User: The target is a DUF115 domain-containing protein from the TACK group.

Target sequence: MAQALVEEYRFGRIVIEGKAYERDVIVTPSGVLSPWWRKEGHLLTLEDLEEAAEAQVDCVVIGTGYSGMMEVLDDVVERFRKKGVKVYIADTRKAVEIYNQLVQKGAKVLAAFHLTC

Starting antibody Fv: VH: QVQLVQSGAEVKKPGASVKVSCKASGYTFTDYYINWMRQAPGQGLEWMGWIAPFDGDTKYADKFQGRVTFTLDTSISTAYMELSRLRSDDTAVYYCARPNYIATLFAYWGQGTLVTVSS VL: DVVMTQSPLSLPVTLGQPASISCRSSQSLVDSNGNTNLHWYLQKPGQSPQLLIYKASNRASGVPDRFSGSGSGTDFTLKISRVEAEDVGVYYCMQNLQTPYTFGQGTKLEIK

Predicted starting complex, target first:
Amino acid sequence: MAQALVEEYRFGRIVIEGKAYERDVIVTPSGVLSPWWRKEGHLLTLEDLEEAAEAQVDCVVIGTGYSGMMEVLDDVVERFRKKGVKVYIADTRKAVEIYNQLVQKGAKVLAAFHLTC
Amino acid sequence: QVQLVQSGAEVKKPGASVKVSCKASGYTFTDYYINWMRQAPGQGLEWMGWIAPFDGDTKYADKFQGRVTFTLDTSISTAYMELSRLRSDDTAVYYCARPNYIATLFAYWGQGTLVTVSS
Amino acid sequence: DVVMTQSPLSLPVTLGQPASISCRSSQSLVDSNGNTNLHWYLQKPGQSPQLLIYKASNRASGVPDRFSGSGSGTDFTLKISRVEAEDVGVYYCMQNLQTPYTFGQGTKLEIK
Repeated sequence: MAQALVEEYRFGRIVIEGKAYERDVIVTPSGVLSPWWRKEGHLLTLEDLEEAAEAQVDCVVIGTGYSGMMEVLDDVVERFRKKGVKVYIADTRKAVEIYNQLVQKGAKVLAAFHLTC
Repeated sequence: QVQLVQSGAEVKKPGASVKVSCKASGYTFTDYYINWMRQAPGQGLEWMGWIAPFDGDTKYADKFQGRVTFTLDTSISTAYMELSRLRSDDTAVYYCARPNYIATLFAYWGQGTLVTVSS
Repeated sequence: DVVMTQSPLSLPVTLGQPASISCRSSQSLVDSNGNTNLHWYLQKPGQSPQLLIYKASNRASGVPDRFSGSGSGTDFTLKISRVEAEDVGVYYCMQNLQTPYTFGQGTKLEIK
């Protein structure tokens, strides 16, 4: 399964498949969506994931920001758990690490990375 | 500059073991899996498995399960492949590789280590 | 296991002429997200394999544009529009859809 790795992450910047993104991203087996906008900047809802919520994946990884300030509503987690999809939530530095380990094992991953606080 | 530098050629007798090293440089060793492949003379490439430097997890192709062991020394950014109970058909060039920015897509390869098994 | 079958196994070519290599997989390499998990490597004489084409049609960094890949499903083709001396070696297709990851038998390209 040839899914892109995150090569670099720092506050406000992420590099995926040789391309730098300075806005939030959703990463799927099909590619990277950026910019990724949420209705409320520090809150993740199911609506914020749009069609990505329907991706056929083994895992979801949510990066809550460099300082972990993004709140994730329980409904987001429950939606994926009902589908048998494991959900990982961490600050974005740790989330990138988790994402890279999972894709190297061959897992199909949906990742949502908040890049700033 | 990413480099994977392997140990030198080895000559072994049937029944012995061999341990091939793969020293990584130019990147954070724990960020990328090390995959092992081999290539018998005049033959194609064969995947043997991977090791995750982050946590030591391994996967072995079924064909090698029970004879191959992958290990690490993270203090010197080095991965090892040990193959036991060698037979003449284990004669091959052994390669370590890591992905580039696409997981499971091996873009950086070691130079190869020839292991010759002869009686 | 996914079986990868290449043809031809030996490909003598005149310098400056096109070359074409076929690869067939025992099952579709297209995943549920539309990605094609088929890649091409070149192993030049005395060297390690090098990535040439990934995801069926994308050239790896530094690969000349005379190389192109196409196909989907189970049938794939690598083309060289004009063969140069540096293109000599063995070409492998490889799948990483599922473990064990598997390679084709190789196609040896030679200048005749």

Advisor: All structures and outcomes here are computed predictions, not laboratory measurements.

User: With sequential numbering, H: and L: for the heavy and light chains, and no prefix for the target, what does H:Y101H in CDR-H3 do?

Advisor: It ranks better and becomes the template, the design that further swaps build on. Like the tyrosine, H:His101 forms a backbone hydrogen bond with Leu5 and lies against Glu7 and Glu17, while H:Pro99 loses its contact with Leu5. A smaller polar ring may suit these acidic neighbors, though the contacts do not explain the gain.

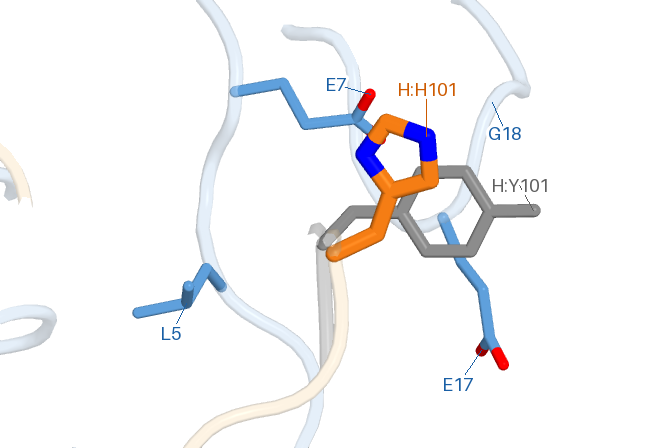
H:Y101H beside Leu5, Glu7, Glu17 and Gly18, with the old side chain gray, the new one orange and target residues blue. Here and below, any dashes link polar atoms that lie close in one sampled model; a bond that most other predictions lack is treated as absent in the text.

User: What about H:A52D in CDR-H2?

Advisor: This swap is predicted to destabilize the complex severely, so the template stays. H:Ala52 only grazes Gln101, and the aspartate variant cannot be placed reliably on the target. There may be no room for a larger, charged group here.

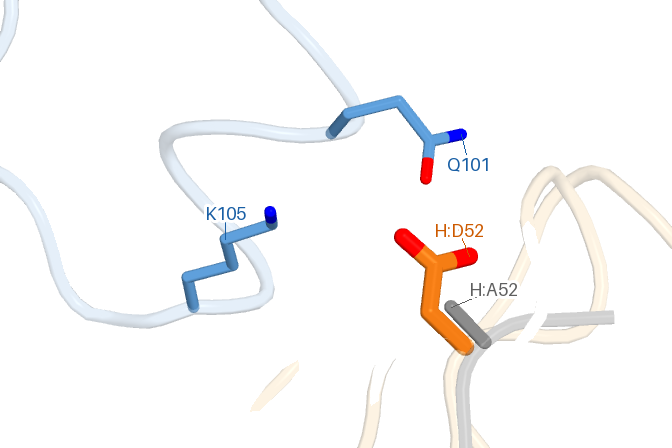
H:A52D laid onto the template's pose, with Gln101 and Lys105.

User: How does H:Y33F in CDR-H1 fare?

Advisor: It ranks about the same and is not kept. Removing the hydroxyl costs a hydrogen bond to the Gln101 backbone, but H:Phe33 rests against Gln101, Gln104 and Lys105 and retains its backbone bond to Gln104. Elsewhere, L:Asn33 stops packing against Gln56. The hydroxyl appears to add little.

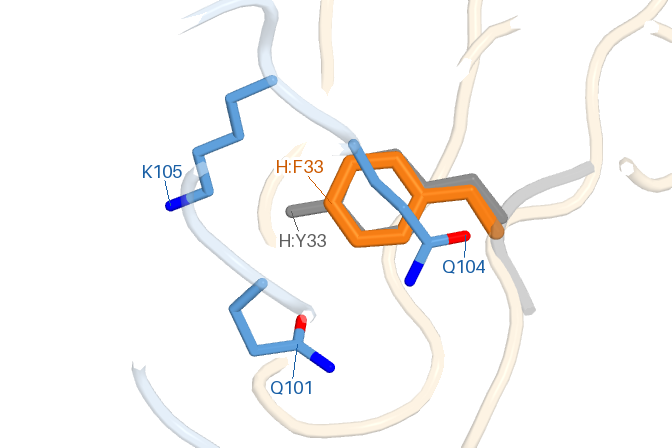
H:Y33F with Gln101, Gln104 and Lys105.

User: And H:Y33L?

Advisor: Leucine comes out ahead in the prediction and joins the template. H:Leu33 keeps the backbone bond and packing with Gln104 but gives up the tyrosine's contacts with Gln101 and Lys105, and H:Thr104 loses its packing against Gln104. Meanwhile Lys105 gains a salt bridge with H:Asp55 and packing with H:Phe54 and H:Asp57. Since phenylalanine makes no difference, removing the bulky ring plausibly lets this lysine settle against CDR-H2.

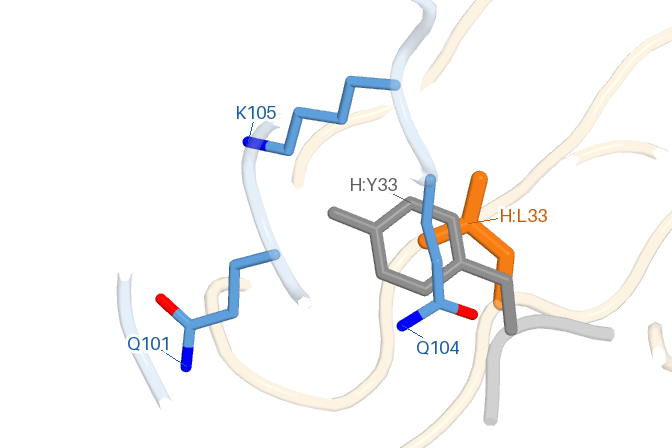
H:Y33L with Gln101, Gln104 and Lys105.

User: What happens with H:D31A, also in CDR-H1?

Advisor: The ranking is essentially unchanged, and aspartate stays. Both residues hydrogen-bond to Gln104 through their backbone, which probably explains why the side chain is dispensable.

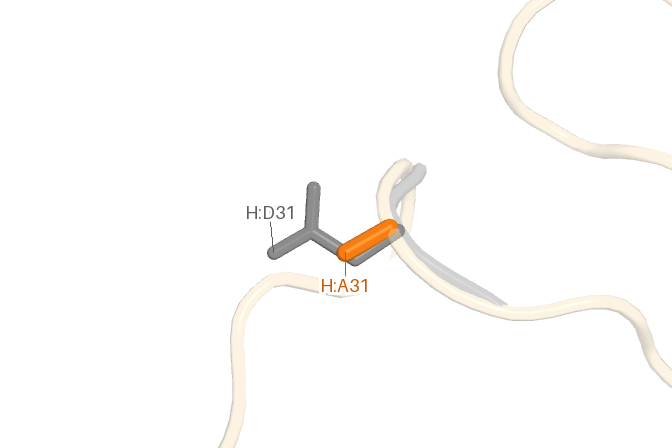
H:D31A, with no target residue close enough to be drawn.

User: And H:Y32R next door?

Advisor: It comes out level with the template and is set aside. Arginine lies against Leu5 as tyrosine does, so its long aliphatic stem may stand in for the ring.

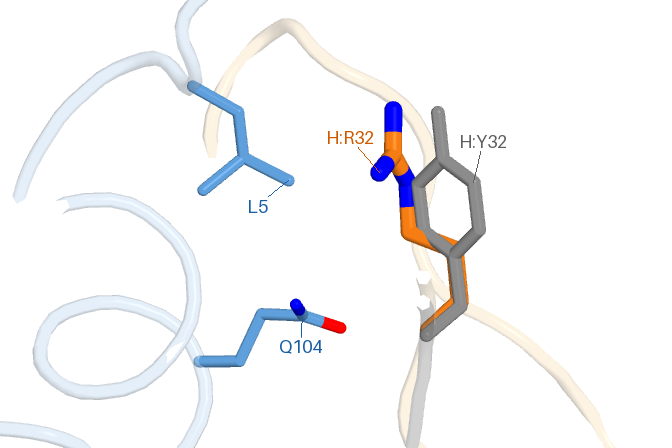
H:Y32R with Leu5 and Gln104.

User: What does H:D55S do in CDR-H2?

Advisor: It is computed to be strongly unfavorable and is dropped. H:Asp55 forms a salt bridge with Lys105, which a neutral serine cannot supply. Losing that charge pair is the likely cause, but the variant's modelled placement is too uncertain to show its contacts.

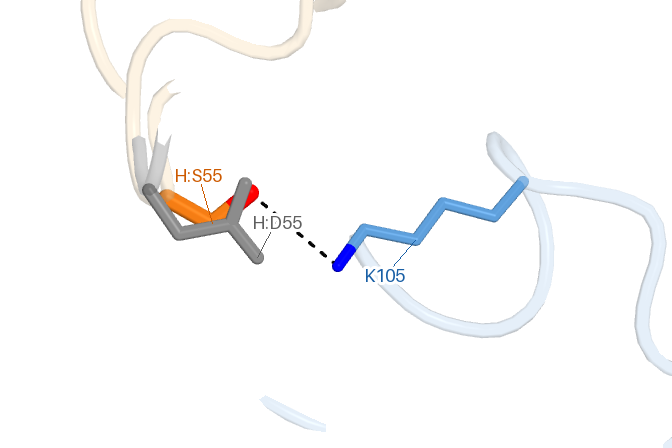
H:D55S with Lys105.

User: How about L:L97F in CDR-L3?

Advisor: The prediction hardly moves, so leucine remains. L:Leu97 just brushes Met1, and phenylalanine finds no consistent contact with the target. The added hydrophobic surface seems to go unused.

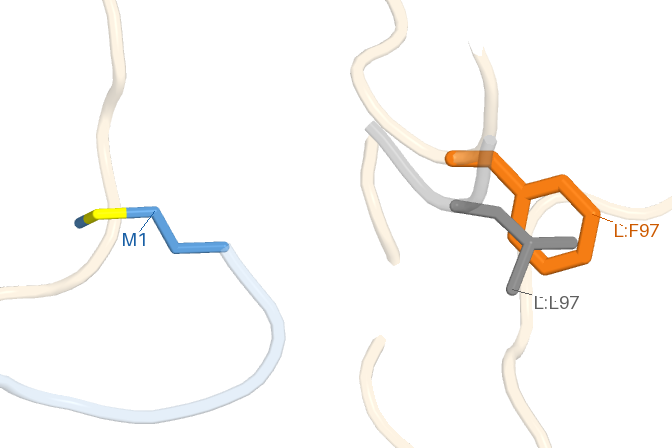
L:L97F with Met1.

User: Back in CDR-H2, what about H:D57L?

Advisor: This variant ranks worse, and the template stands. H:Asp57 both packs against Lys105 and forms a salt bridge with it, whereas leucine scarcely reaches it. The two side chains are broadly similar in shape, which points to the negative charge as the useful feature.

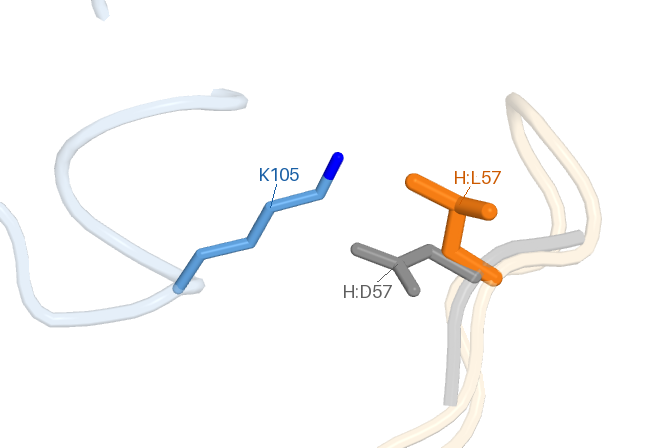
H:D57L with Lys105.

User: What is the effect of H:N100R in CDR-H3?

Advisor: It is predicted to stabilize the complex and is carried forward. Asparagine only skims Leu5; arginine lightly touches both Leu5 and Glu7, and H:Pro99 regains its packing against Leu5. A positive charge near Glu7 may provide some attraction, although no salt bridge appears.

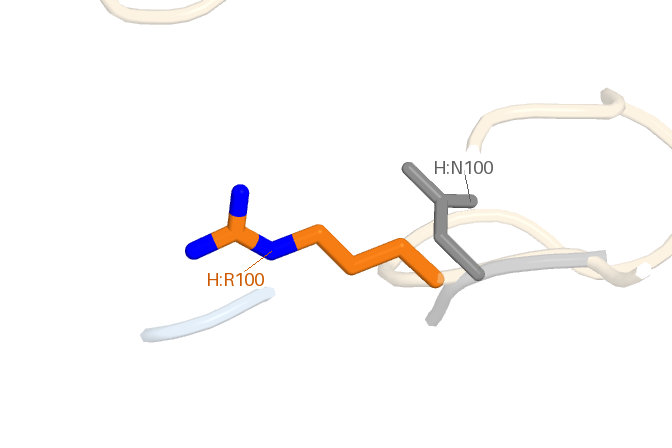
H:N100R, with no target residue near enough to be drawn.

User: And H:R100I at the same position?

Advisor: Isoleucine comes out behind in the prediction, so arginine stays. The light touch on Leu5 persists, but the one on Glu7 goes. H:Pro99 also loses its packing against Leu5, and H:His101 loses a hydrogen bond it makes to Glu7 in the template. With both asparagine and isoleucine ranking below it, arginine may help seat the loop through its length and charge.

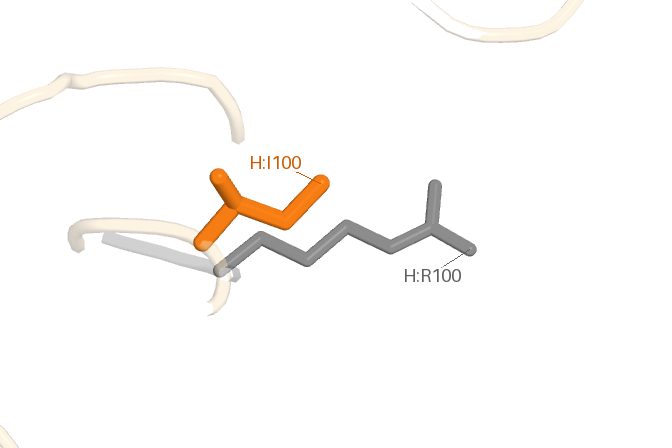
H:R100I, with no target residue within drawing range.

User: What does L:N37S in CDR-L1 change?

Advisor: It is computed to be roughly neutral and is not adopted. L:Asn37 hydrogen-bonds to the Ala2 backbone, while the shorter serine makes only glancing contact with Met1 and Ala2. That bond apparently contributes little on its own.

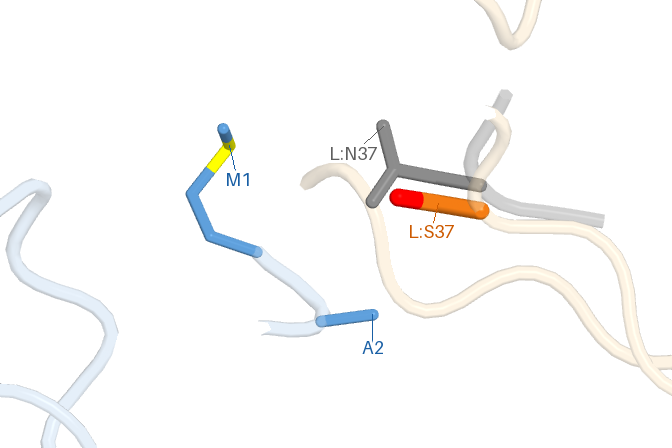
L:N37S with Met1 and Ala2.

User: How does the framework swap L:Y54F do?

Advisor: It ranks alongside the template, which keeps its tyrosine. Either ring only grazes Glu17, so the hydroxyl seems to have little to do at this edge of the interface.

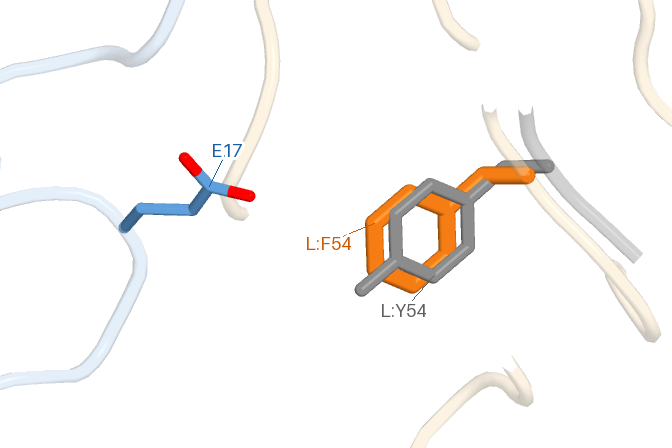
L:Y54F with Glu17.

User: What about L:N33D in CDR-L1?

Advisor: No clear change is predicted, and asparagine is retained. Both residues sit against Pro29 and make a backbone hydrogen bond to Ser30. Aspartate gains a salt bridge with Lys108 but loses the packing against Gln56 and the hydrogen bond to its backbone. The gain and losses may cancel.

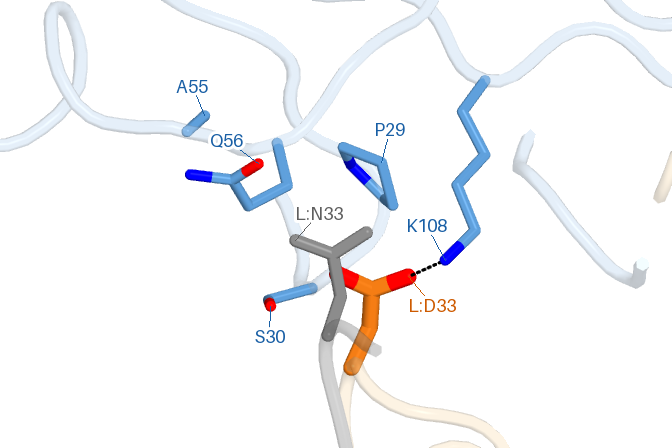
L:N33D with Pro29, Ser30, Ala55, Gln56 and Lys108.

User: And H:F54Y in CDR-H2?

Advisor: The two come out about even, leaving the template as it is. Tyrosine preserves the ring's packing against Gln101 and Lys105 and adds a hydrogen bond to the Gln101 backbone. That bond may only repay the cost of taking the hydroxyl out of water.

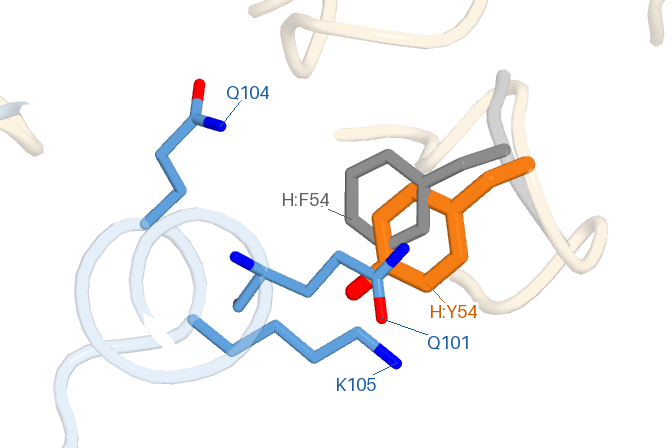
H:F54Y with Gln101, Gln104 and Lys105.

User: Which design is best overall?

Advisor: The template carrying H:Y33L + H:N100R + H:Y101H, which ranks far better than the start and has a confidently predicted interface.

Its sequence: VH: QVQLVQSGAEVKKPGASVKVSCKASGYTFTDYLINWMRQAPGQGLEWMGWIAPFDGDTKYADKFQGRVTFTLDTSISTAYMELSRLRSDDTAVYYCARPRHIATLFAYWGQGTLVTVSS VL: DVVMTQSPLSLPVTLGQPASISCRSSQSLVDSNGNTNLHWYLQKPGQSPQLLIYKASNRASGVPDRFSGSGSGTDFTLKISRVEAEDVGVYYCMQNLQTPYTFGQGTKLEIK

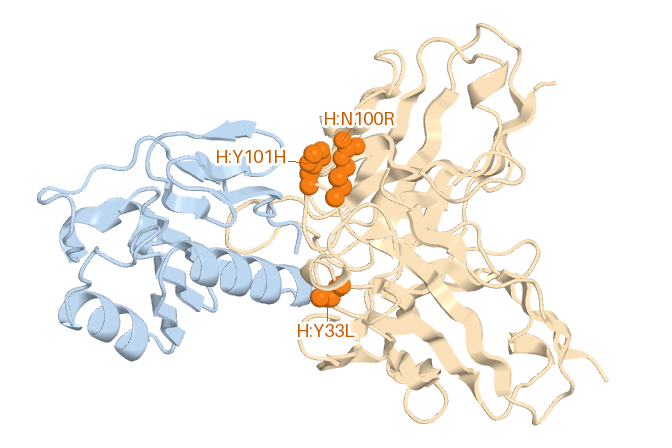
The whole final complex, with the target pale blue, the binder pale orange and the side chains that differ from the start as orange spheres.

User: What does this target want from a binder?

Advisor: The predictions favor surrounding Lys105 with aspartates at H:55 and H:57, alongside the aromatic rings of H:Trp50 and H:Phe54. Nearby, they prefer leucine to an aromatic residue at H:33, and alanine to aspartate at H:52. Near the acidic Glu7 and Glu17, they favor arginine at H:100 and histidine at H:101.

Much of the remaining modelled interface uses the target's backbone. H:His101, H:Ala103, H:Thr104 and L:Asn96 hydrogen-bond along the stretch from Met1 to Leu5, while CDR-L1 meets Pro29, Ser30 and Gln56. The swaps do not show how much most of these bonds contribute.

The changes to avoid, by these predictions, are removing either acidic partner of Lys105, putting aspartate at H:52, and replacing H:Arg100 with a shorter, neutral side chain. The swaps at H:31, H:32, H:54, L:33, L:37, L:54 and L:97 are tolerated without benefit, even where they add a hydrogen bond or salt bridge.